Pairing a small binder with the exposed strands of a Streptomyces DUF4097 repeat protein

A surface made of β-strands poses a mixed chemical problem. Its backbone offers hydrogen bonds that another strand can satisfy, but its side chains alternate between greasy and charged, so a partner must match both patterns at once. The target here is a DUF4097 family beta strand repeat-containing protein from Streptomyces, and the binder is a 91-residue minibinder. Structures and binding effects alike are computed from models, and none has been tested by experiment.

Target sequence: RILGTGSGSVEITIQLPVGSRVEAKAAAAEFRGVGRLGDVTFEGGYRSVKIDEAASAHLAGHDANITVGRLNGPAEISTQRGDVNITEAVRGAVTLSTQQGDITVGASRGVSASLDAGTSYGRISNALQNSGGTPGLTIRATTAQGDITATSN
Starting binder sequence: MSEINLRINFGEGIPVDIPVFTEDTLFVLRVDENGELWAFSLPKDHPEYERVVELIKKEDFEELKKLLKELGIDGEEYIEQEGNRYILKVP

Computed backbone of the complex, before any changes:
Amino acid sequence: RILGTGSGSVEITIQLPVGSRVEAKAAAAEFRGVGRLGDVTFEGGYRSVKIDEAASAHLAGHDANITVGRLNGPAEISTQRGDVNITEAVRGAVTLSTQQGDITVGASRGVSASLDAGTSYGRISNALQNSGGTPGLTIRATTAQGDITATSN
Amino acid sequence: MSEINLRINFGEGIPVDIPVFTEDTLFVLRVDENGELWAFSLPKDHPEYERVVELIKKEDFEELKKLLKELGIDGEEYIEQEGNRYILKVP
């Protein structure tokens, strides 16, 4: 039995084997994934959800910025207030959404990708490379107030 | 080794159970109504595994507390404290 007495929060760290699948849910938590994880599901992001690398991602917050460094497969990532950033997406169907915030996604070098993007108040900048045929990476990105930027790395 | 870190804001949102499902083990962080922190683990092959998961998903905090007591799970195993950090070690 341990009583946490910080400023209304407690911090916990769980060490896991490389490639571990993780599924977690909290009412309001900052979430940090360090190193390479497998399939990650996290609901309840607050302020920050930041993952270095995941095989796939199912991430949800309300007032959170959500960042994934390398995303090696499909994902569904959503928040209401905050930015969604994917530094390097590799393959699969990737769905990104917020209501108030920007969405930024980079496609891995050499990956043919397509973007289906929408915003009500903002700009859409699509600089993805699409070599024709069926792209290996398909991105759907939606915000209401914010910009959407997709680039090839 | 990989790692996850959660900073949980528990003020008005307690009691709460926060499950972390891995390939063969469930880890649970519990913040009770007094703000006290409990942690336990349960392997997937435990006879009561599915019942524990069901109670967490239903947010039935009192029934889960009763079950853990019946099972003899004390909630403090494998928690190390370093300052204001708590570390659960996965075997």

In the starting model, the binder's first strand runs between two stretches of target strand. Ser2, Ile4, Leu6 and Ile8 pair through their backbones with target Leu16, Ile14, Ile12 and Val10, while Glu3, Asn5, Arg7 and Asn9 pair with target Val34, Arg32, Glu30 and Ala28. Binder strands 2 and 6 add flanking contacts. The greasy part of the site includes target Ile12, Ile14, Leu16, Val22 and Phe31; charged target residues such as Glu11, Arg21, Glu23 and Lys25 lie among them.

The first design carries p.Val20Ile, in binder strand 2. The mutation is predicted to improve binding, and this design becomes the current lead. Val20 touches target Ile14; Ile20 keeps that contact and adds target Ala24. The likely reason is size, since one extra methylene gives more nonpolar surface to bury.

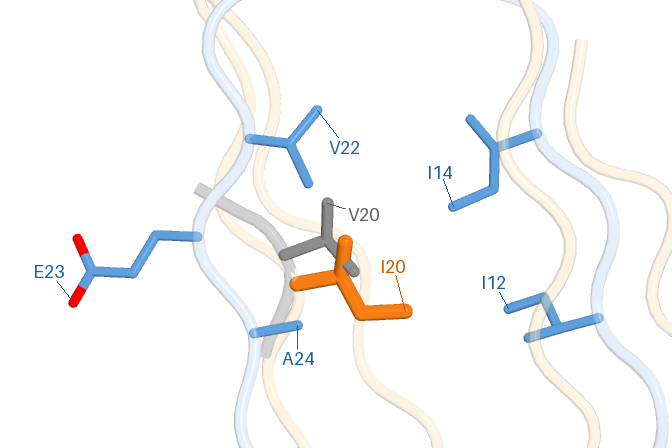
Close-up of p.Val20Ile, with the old side chain in gray, the new one in orange and target residues, including Ile14 and Ala24, in blue. Here and below, any dashes link polar atoms that lie close in one sampled model; a bond that most other predictions lack is treated as absent in the text.

The next design combines p.Ser2Ile, in strand 1, with p.Glu36Trp, in strand 4. The modelled interaction gets weaker, so the current lead stays. Ser2 makes a side-chain hydrogen bond to the backbone of target Arg36. Ile2 gives that up, though it keeps the backbone pairing with Leu16 and gains contacts with target Leu16, Val18, Gly35, Arg36 and Leu37. Trp36 trades a light touch on target Arg1 and Ile2 for contact with Leu3. The lost polar bond may outweigh the new greasy contacts, but the pair is not separated.

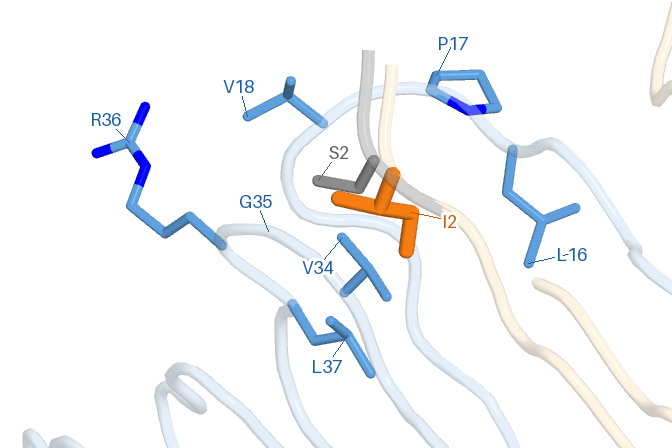
Close-up of p.Ser2Ile beside target Leu16, Val18, Arg36 and Leu37.

Another design joins p.Leu6Lys, in strand 1, to p.Phe21Leu, in strand 2. It brings a large predicted loss, and the lead is unchanged. In the lead, Leu6 lies against target Phe31 and Phe42 and pairs with the backbone of Ile12, while Phe21 contacts Glu23 and pairs with its backbone. The model places neither new residue reliably, so there are no new contacts to compare. A lysine charge facing two phenylalanines is a plausible cause, though this design cannot separate it from the change at 21.

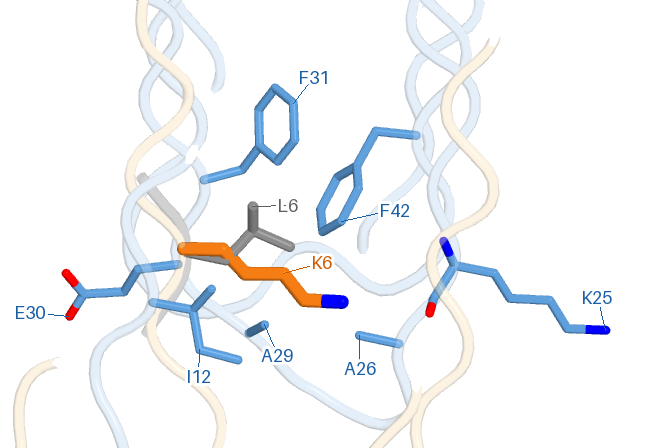
Close-up of p.Leu6Lys near target Ile12, Phe31 and Phe42.

With p.Glu3Ile and p.Leu6Glu, both changes fall in strand 1. Predicted affinity falls sharply, and the lead stands. Ile3 keeps its backbone bond to target Val34 but loses the contact with Thr13 and the hydrogen bond to Gln15. Glu6 still pairs with Ile12 and still touches Phe31 and Phe42, with Ala29 added. Contact alone therefore does not rescue this design; a carboxylate against nonpolar neighbors probably pays a cost for leaving water. How much each mutation contributes remains open.

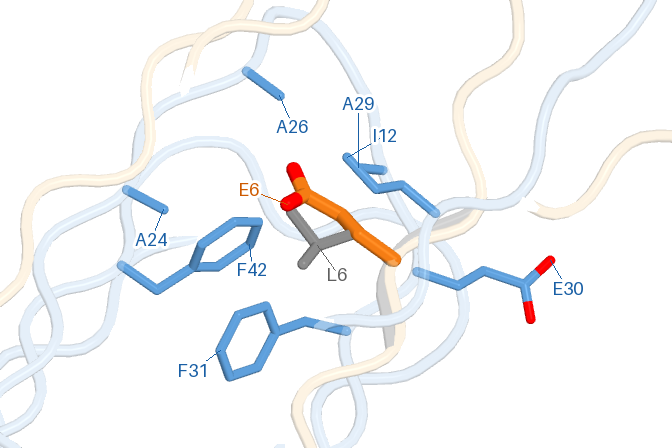
Close-up of p.Leu6Glu among target Ile12, Ala29, Phe31 and Phe42.

A further design pairs p.Glu23Leu, in a loop, with p.Lys89Met, in strand 6. It is predicted to destabilize the complex severely, and the lead remains. Glu23 forms a backbone hydrogen bond with target Arg21, whereas Leu23 has no lasting contact. Lys89 has none to lose, and Met89 only grazes Gln15. Nearby, Phe21 also loses its backbone bond to target Glu23, while Ile18 and Ile20 pick up some greasy contacts. The loss of backbone pairing may explain the result, but the two mutations are not tested apart.

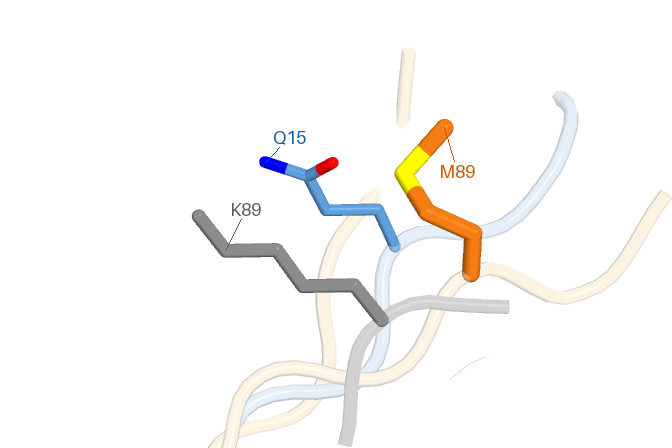
Close-up of p.Lys89Met near target Gln15, with the old binder laid onto the new pose.

In strand 6, p.Tyr86His is predicted to impair binding, so the lead holds. Tyr86 uses its side chain to hydrogen bond to the backbone of target Arg1, touches Val10 and pairs with the backbone of Glu11. His86 keeps the Glu11 pairing and adds one with Thr13, but it contacts Ile2 instead of Val10 and no longer bonds to Arg1. Losing that polar bond is the probable reason.

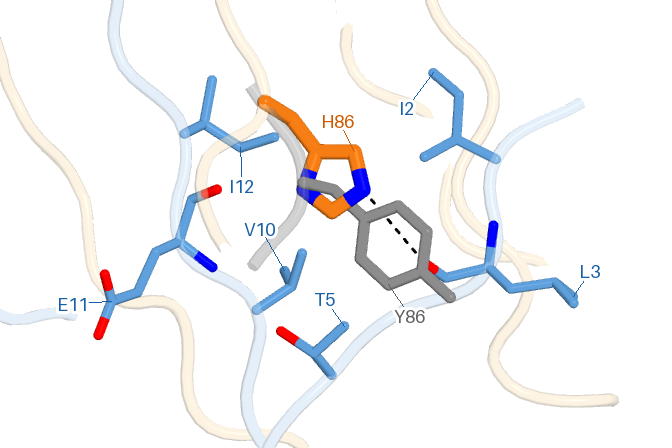
Close-up of p.Tyr86His near target Ile2, Val10 and Glu11, with the old binder laid onto the new pose.

The same position changes again in p.Ile4Val with p.Tyr86Trp, the first of them in strand 1. The modelled interaction weakens, and the lead is retained. Val4 preserves the backbone pairing with target Ile14 and the contacts with Val22, Phe31 and Leu37, but no longer touches the side chains of Ile14 and Leu16. Trp86 contacts Ile2 and pairs with Glu11 and Thr13, yet lacks the bond to Arg1. Less buried surface at position 4 may contribute, although the design does not isolate it.

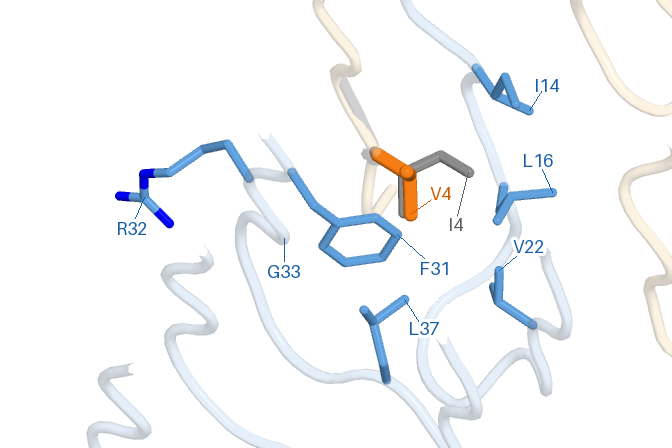
Close-up of p.Ile4Val near target Ile14, Leu16, Val22, Phe31 and Leu37.

At the strand 4 position, p.Glu36Asn leaves predicted binding essentially unchanged, and the lead is kept. Glu36 only brushes target Arg1 and Ile2; Asn36 sits against Ile2 and Leu3. Small gains and losses elsewhere accompany the swap. Since the original side chain does little here, removing its charge plausibly costs little.

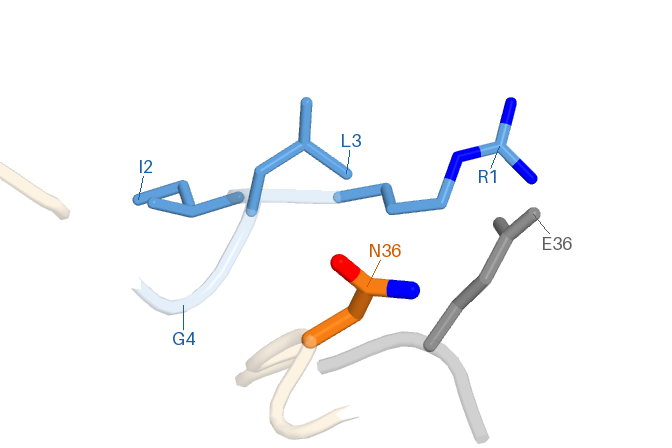
Close-up of p.Glu36Asn near target Arg1, Ile2 and Leu3, with the old binder laid onto the new pose.

The design with p.Ile20Lys returns to strand 2. It suffers a large predicted loss, leaving the lead in place. Ile20 rests on target Ile14 and Ala24, and the model finds no dependable placement for Lys20. A charged amine is a poor substitute for a hydrocarbon beside those nonpolar residues, which is the likely explanation.

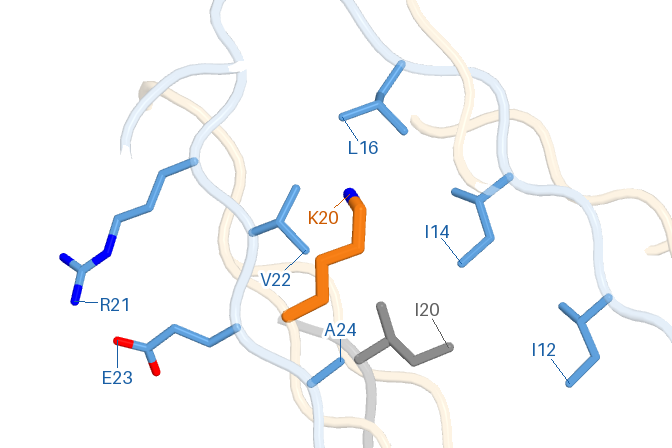
Close-up of p.Ile20Lys near target Ile14, Val22 and Ala24.

Next, p.Leu6Lys is made alone. Predicted affinity again falls by a large margin, and the lead does not change. The contacts with target Phe31 and Phe42 are at stake once more, and Lys6 has no reliable modelled position. This single mutation shows that lysine at 6 is enough for a large loss without any change at 21, which fits a charge placed in a greasy site.

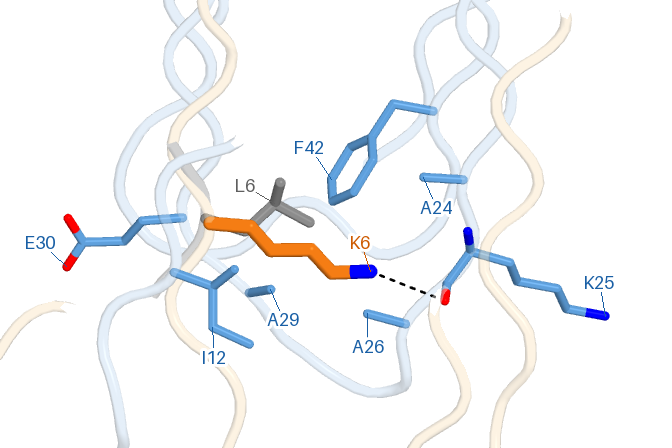
Close-up of p.Leu6Lys, made alone, near target Ile12, Ala29 and Phe42.

For p.Tyr86Phe, which removes only a hydroxyl, the outcome is a predicted loss, and the lead persists. Phe86 keeps the contact with target Val10 and the backbone pairing with Glu11. What disappears is the side-chain bond to the backbone of Arg1, so the hydroxyl itself appears to matter.

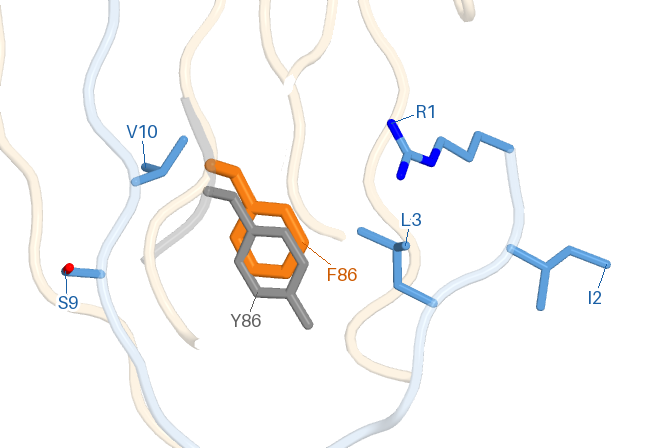
Close-up of p.Tyr86Phe near target Arg1 and Val10.

Two aspartates enter together in p.Asn5Asp, in strand 1, and p.Ile20Asp, in strand 2. The predicted loss is large, and the lead survives. Asn5 hydrogen bonds to target Glu11 and Thr13, and Ile20 covers Ile14 and Ala24; neither aspartate is placed with confidence. Negative charge is a plausible problem at both sites, near Glu11 in one case and among nonpolar residues in the other, but the shares are unknown.

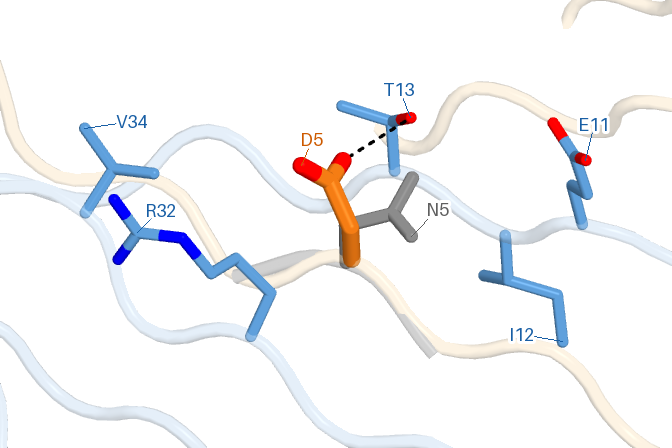
Close-up of p.Asn5Asp near target Glu11, Thr13 and Arg32.

At the chain's start, p.Met1Leu is predicted to weaken the complex, so the lead stays put. Met1 lies against target Gln15, Leu16 and Pro17. Leu1 loses Gln15 and makes only slight contact with Leu16, Pro17 and Val18. Its shorter side chain probably covers less of this edge, and new contacts by Leu88 and Val90 do not make up the difference.

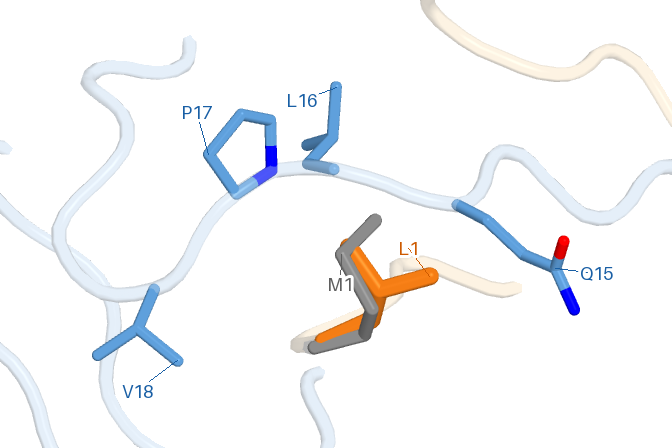
Close-up of p.Met1Leu near target Gln15, Leu16, Pro17 and Val18.

One design combines p.Pro15Glu, in the loop before strand 2, with p.Ile87Phe, in strand 6. It shows a large predicted gain and becomes the current lead. Neither original residue has a steady target contact. Glu15 now forms a backbone hydrogen bond with target Ala27, and Phe87 touches Thr13. Asp17 and Pro19 also gain backbone bonds, to Lys25 and Glu23, while Ile4 loses contact with Leu16 and Val22 and Arg7 loses its salt bridge to Glu11. The added backbone pairing along strand 2 may drive the gain, but the two mutations are never separated.

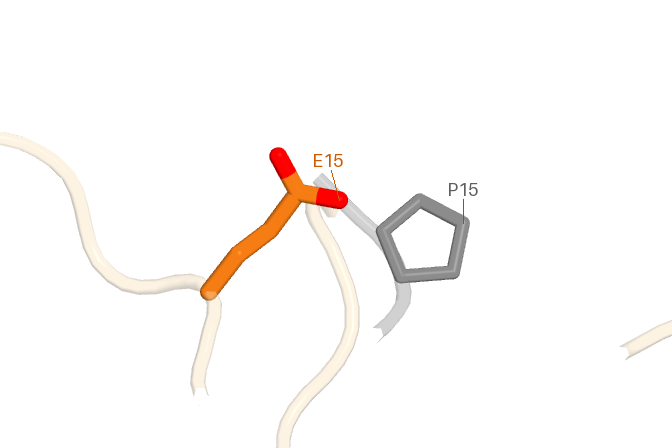
Close-up of p.Pro15Glu, with the old binder laid onto the new pose and no target residue close enough to be drawn.

In strand 1, p.Glu3Gln produces no meaningful predicted change, and the lead carries on. Gln3 reproduces the contact with target Thr13 and the backbone pairing with Val34. The negative charge seems to contribute little, as the direct contacts are the same without it.

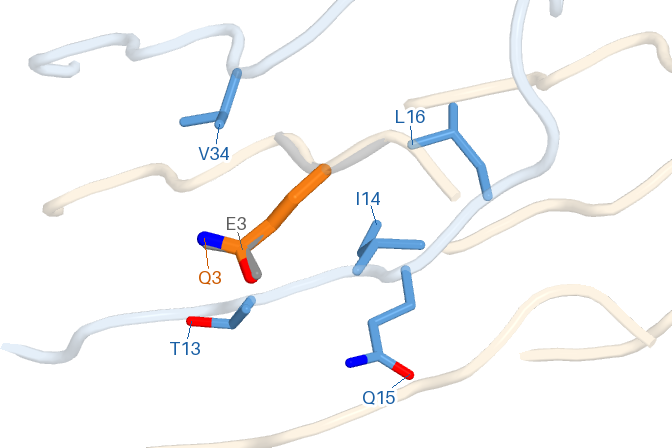
Close-up of p.Glu3Gln near target Thr13 and Val34.

The design with p.Pro19Ile, in strand 2, and p.Glu36Tyr, in strand 4, also comes out level with the lead, which is not replaced. Ile19 keeps the backbone bond to target Glu23 but loses side-chain contact with it. Tyr36 retains Ile2 and adds Arg1. These modest changes may offset each other, though the contacts do not settle it.

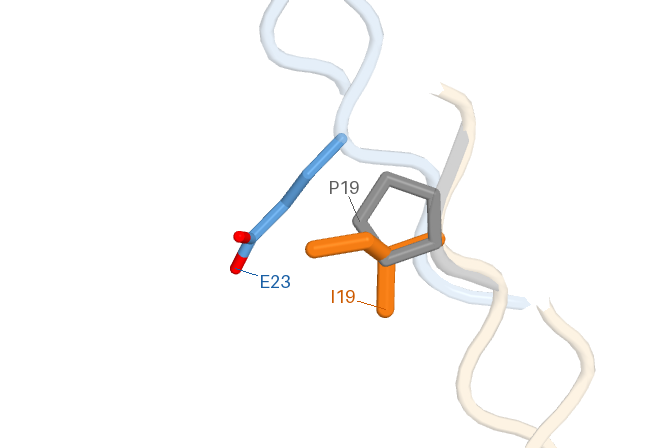
Close-up of p.Pro19Ile near target Glu23.

The best design overall therefore carries p.Val20Ile, p.Pro15Glu and p.Ile87Phe, with a large predicted gain over the starting binder.

Final binder sequence: MSEINLRINFGEGIEVDIPIFTEDTLFVLRVDENGELWAFSLPKDHPEYERVVELIKKEDFEELKKLLKELGIDGEEYIEQEGNRYFLKVP

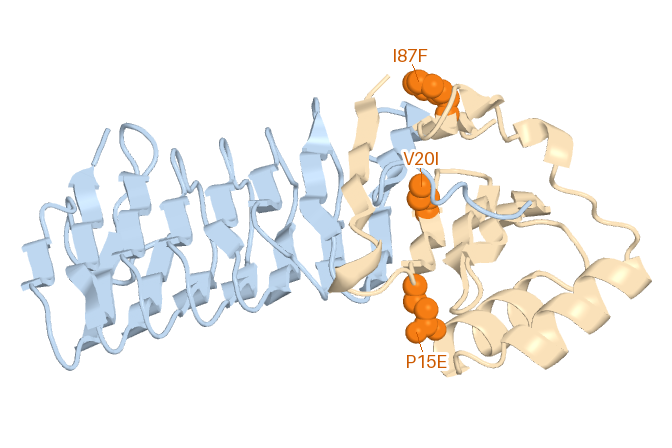
The whole final complex, with the target in pale blue, the binder in pale orange and the side chains that differ from the start as orange spheres.

For this target, the predictions favor a binder whose first strand keeps its backbone pairing on both sides and turns nonpolar side chains toward the greasy patches. Position 6 wants leucine, facing target Phe31: lysine alone is strongly unfavorable, and glutamate fares badly in a combined design. Position 20 wants a nonpolar side chain, with isoleucine preferred to valine beside Ile14; lysine is strongly unfavorable, and aspartate shares in a large loss. Methionine at 1 is favored over leucine along Gln15, Leu16 and Pro17. Position 86 wants tyrosine, for both its ring and its hydroxyl: phenylalanine and histidine each weaken the prediction, and tryptophan does no better in a pair.

Other positions call for more caution. Glutamate at 15 and phenylalanine at 87 are favored together, with their separate value unknown. Keeping Ser2, Ile4, Asn5 and Glu23 is the safer choice, since designs that change them lose predicted binding, but always alongside a second mutation. Position 3 accepts glutamate or glutamine. Position 36 is tolerant, taking asparagine alone or tyrosine in a pair without a clear change, so it is a poor place to look for large gains. Above all, the predictions advise against putting charge where the binder meets target Ile14, Ala24 and Phe31.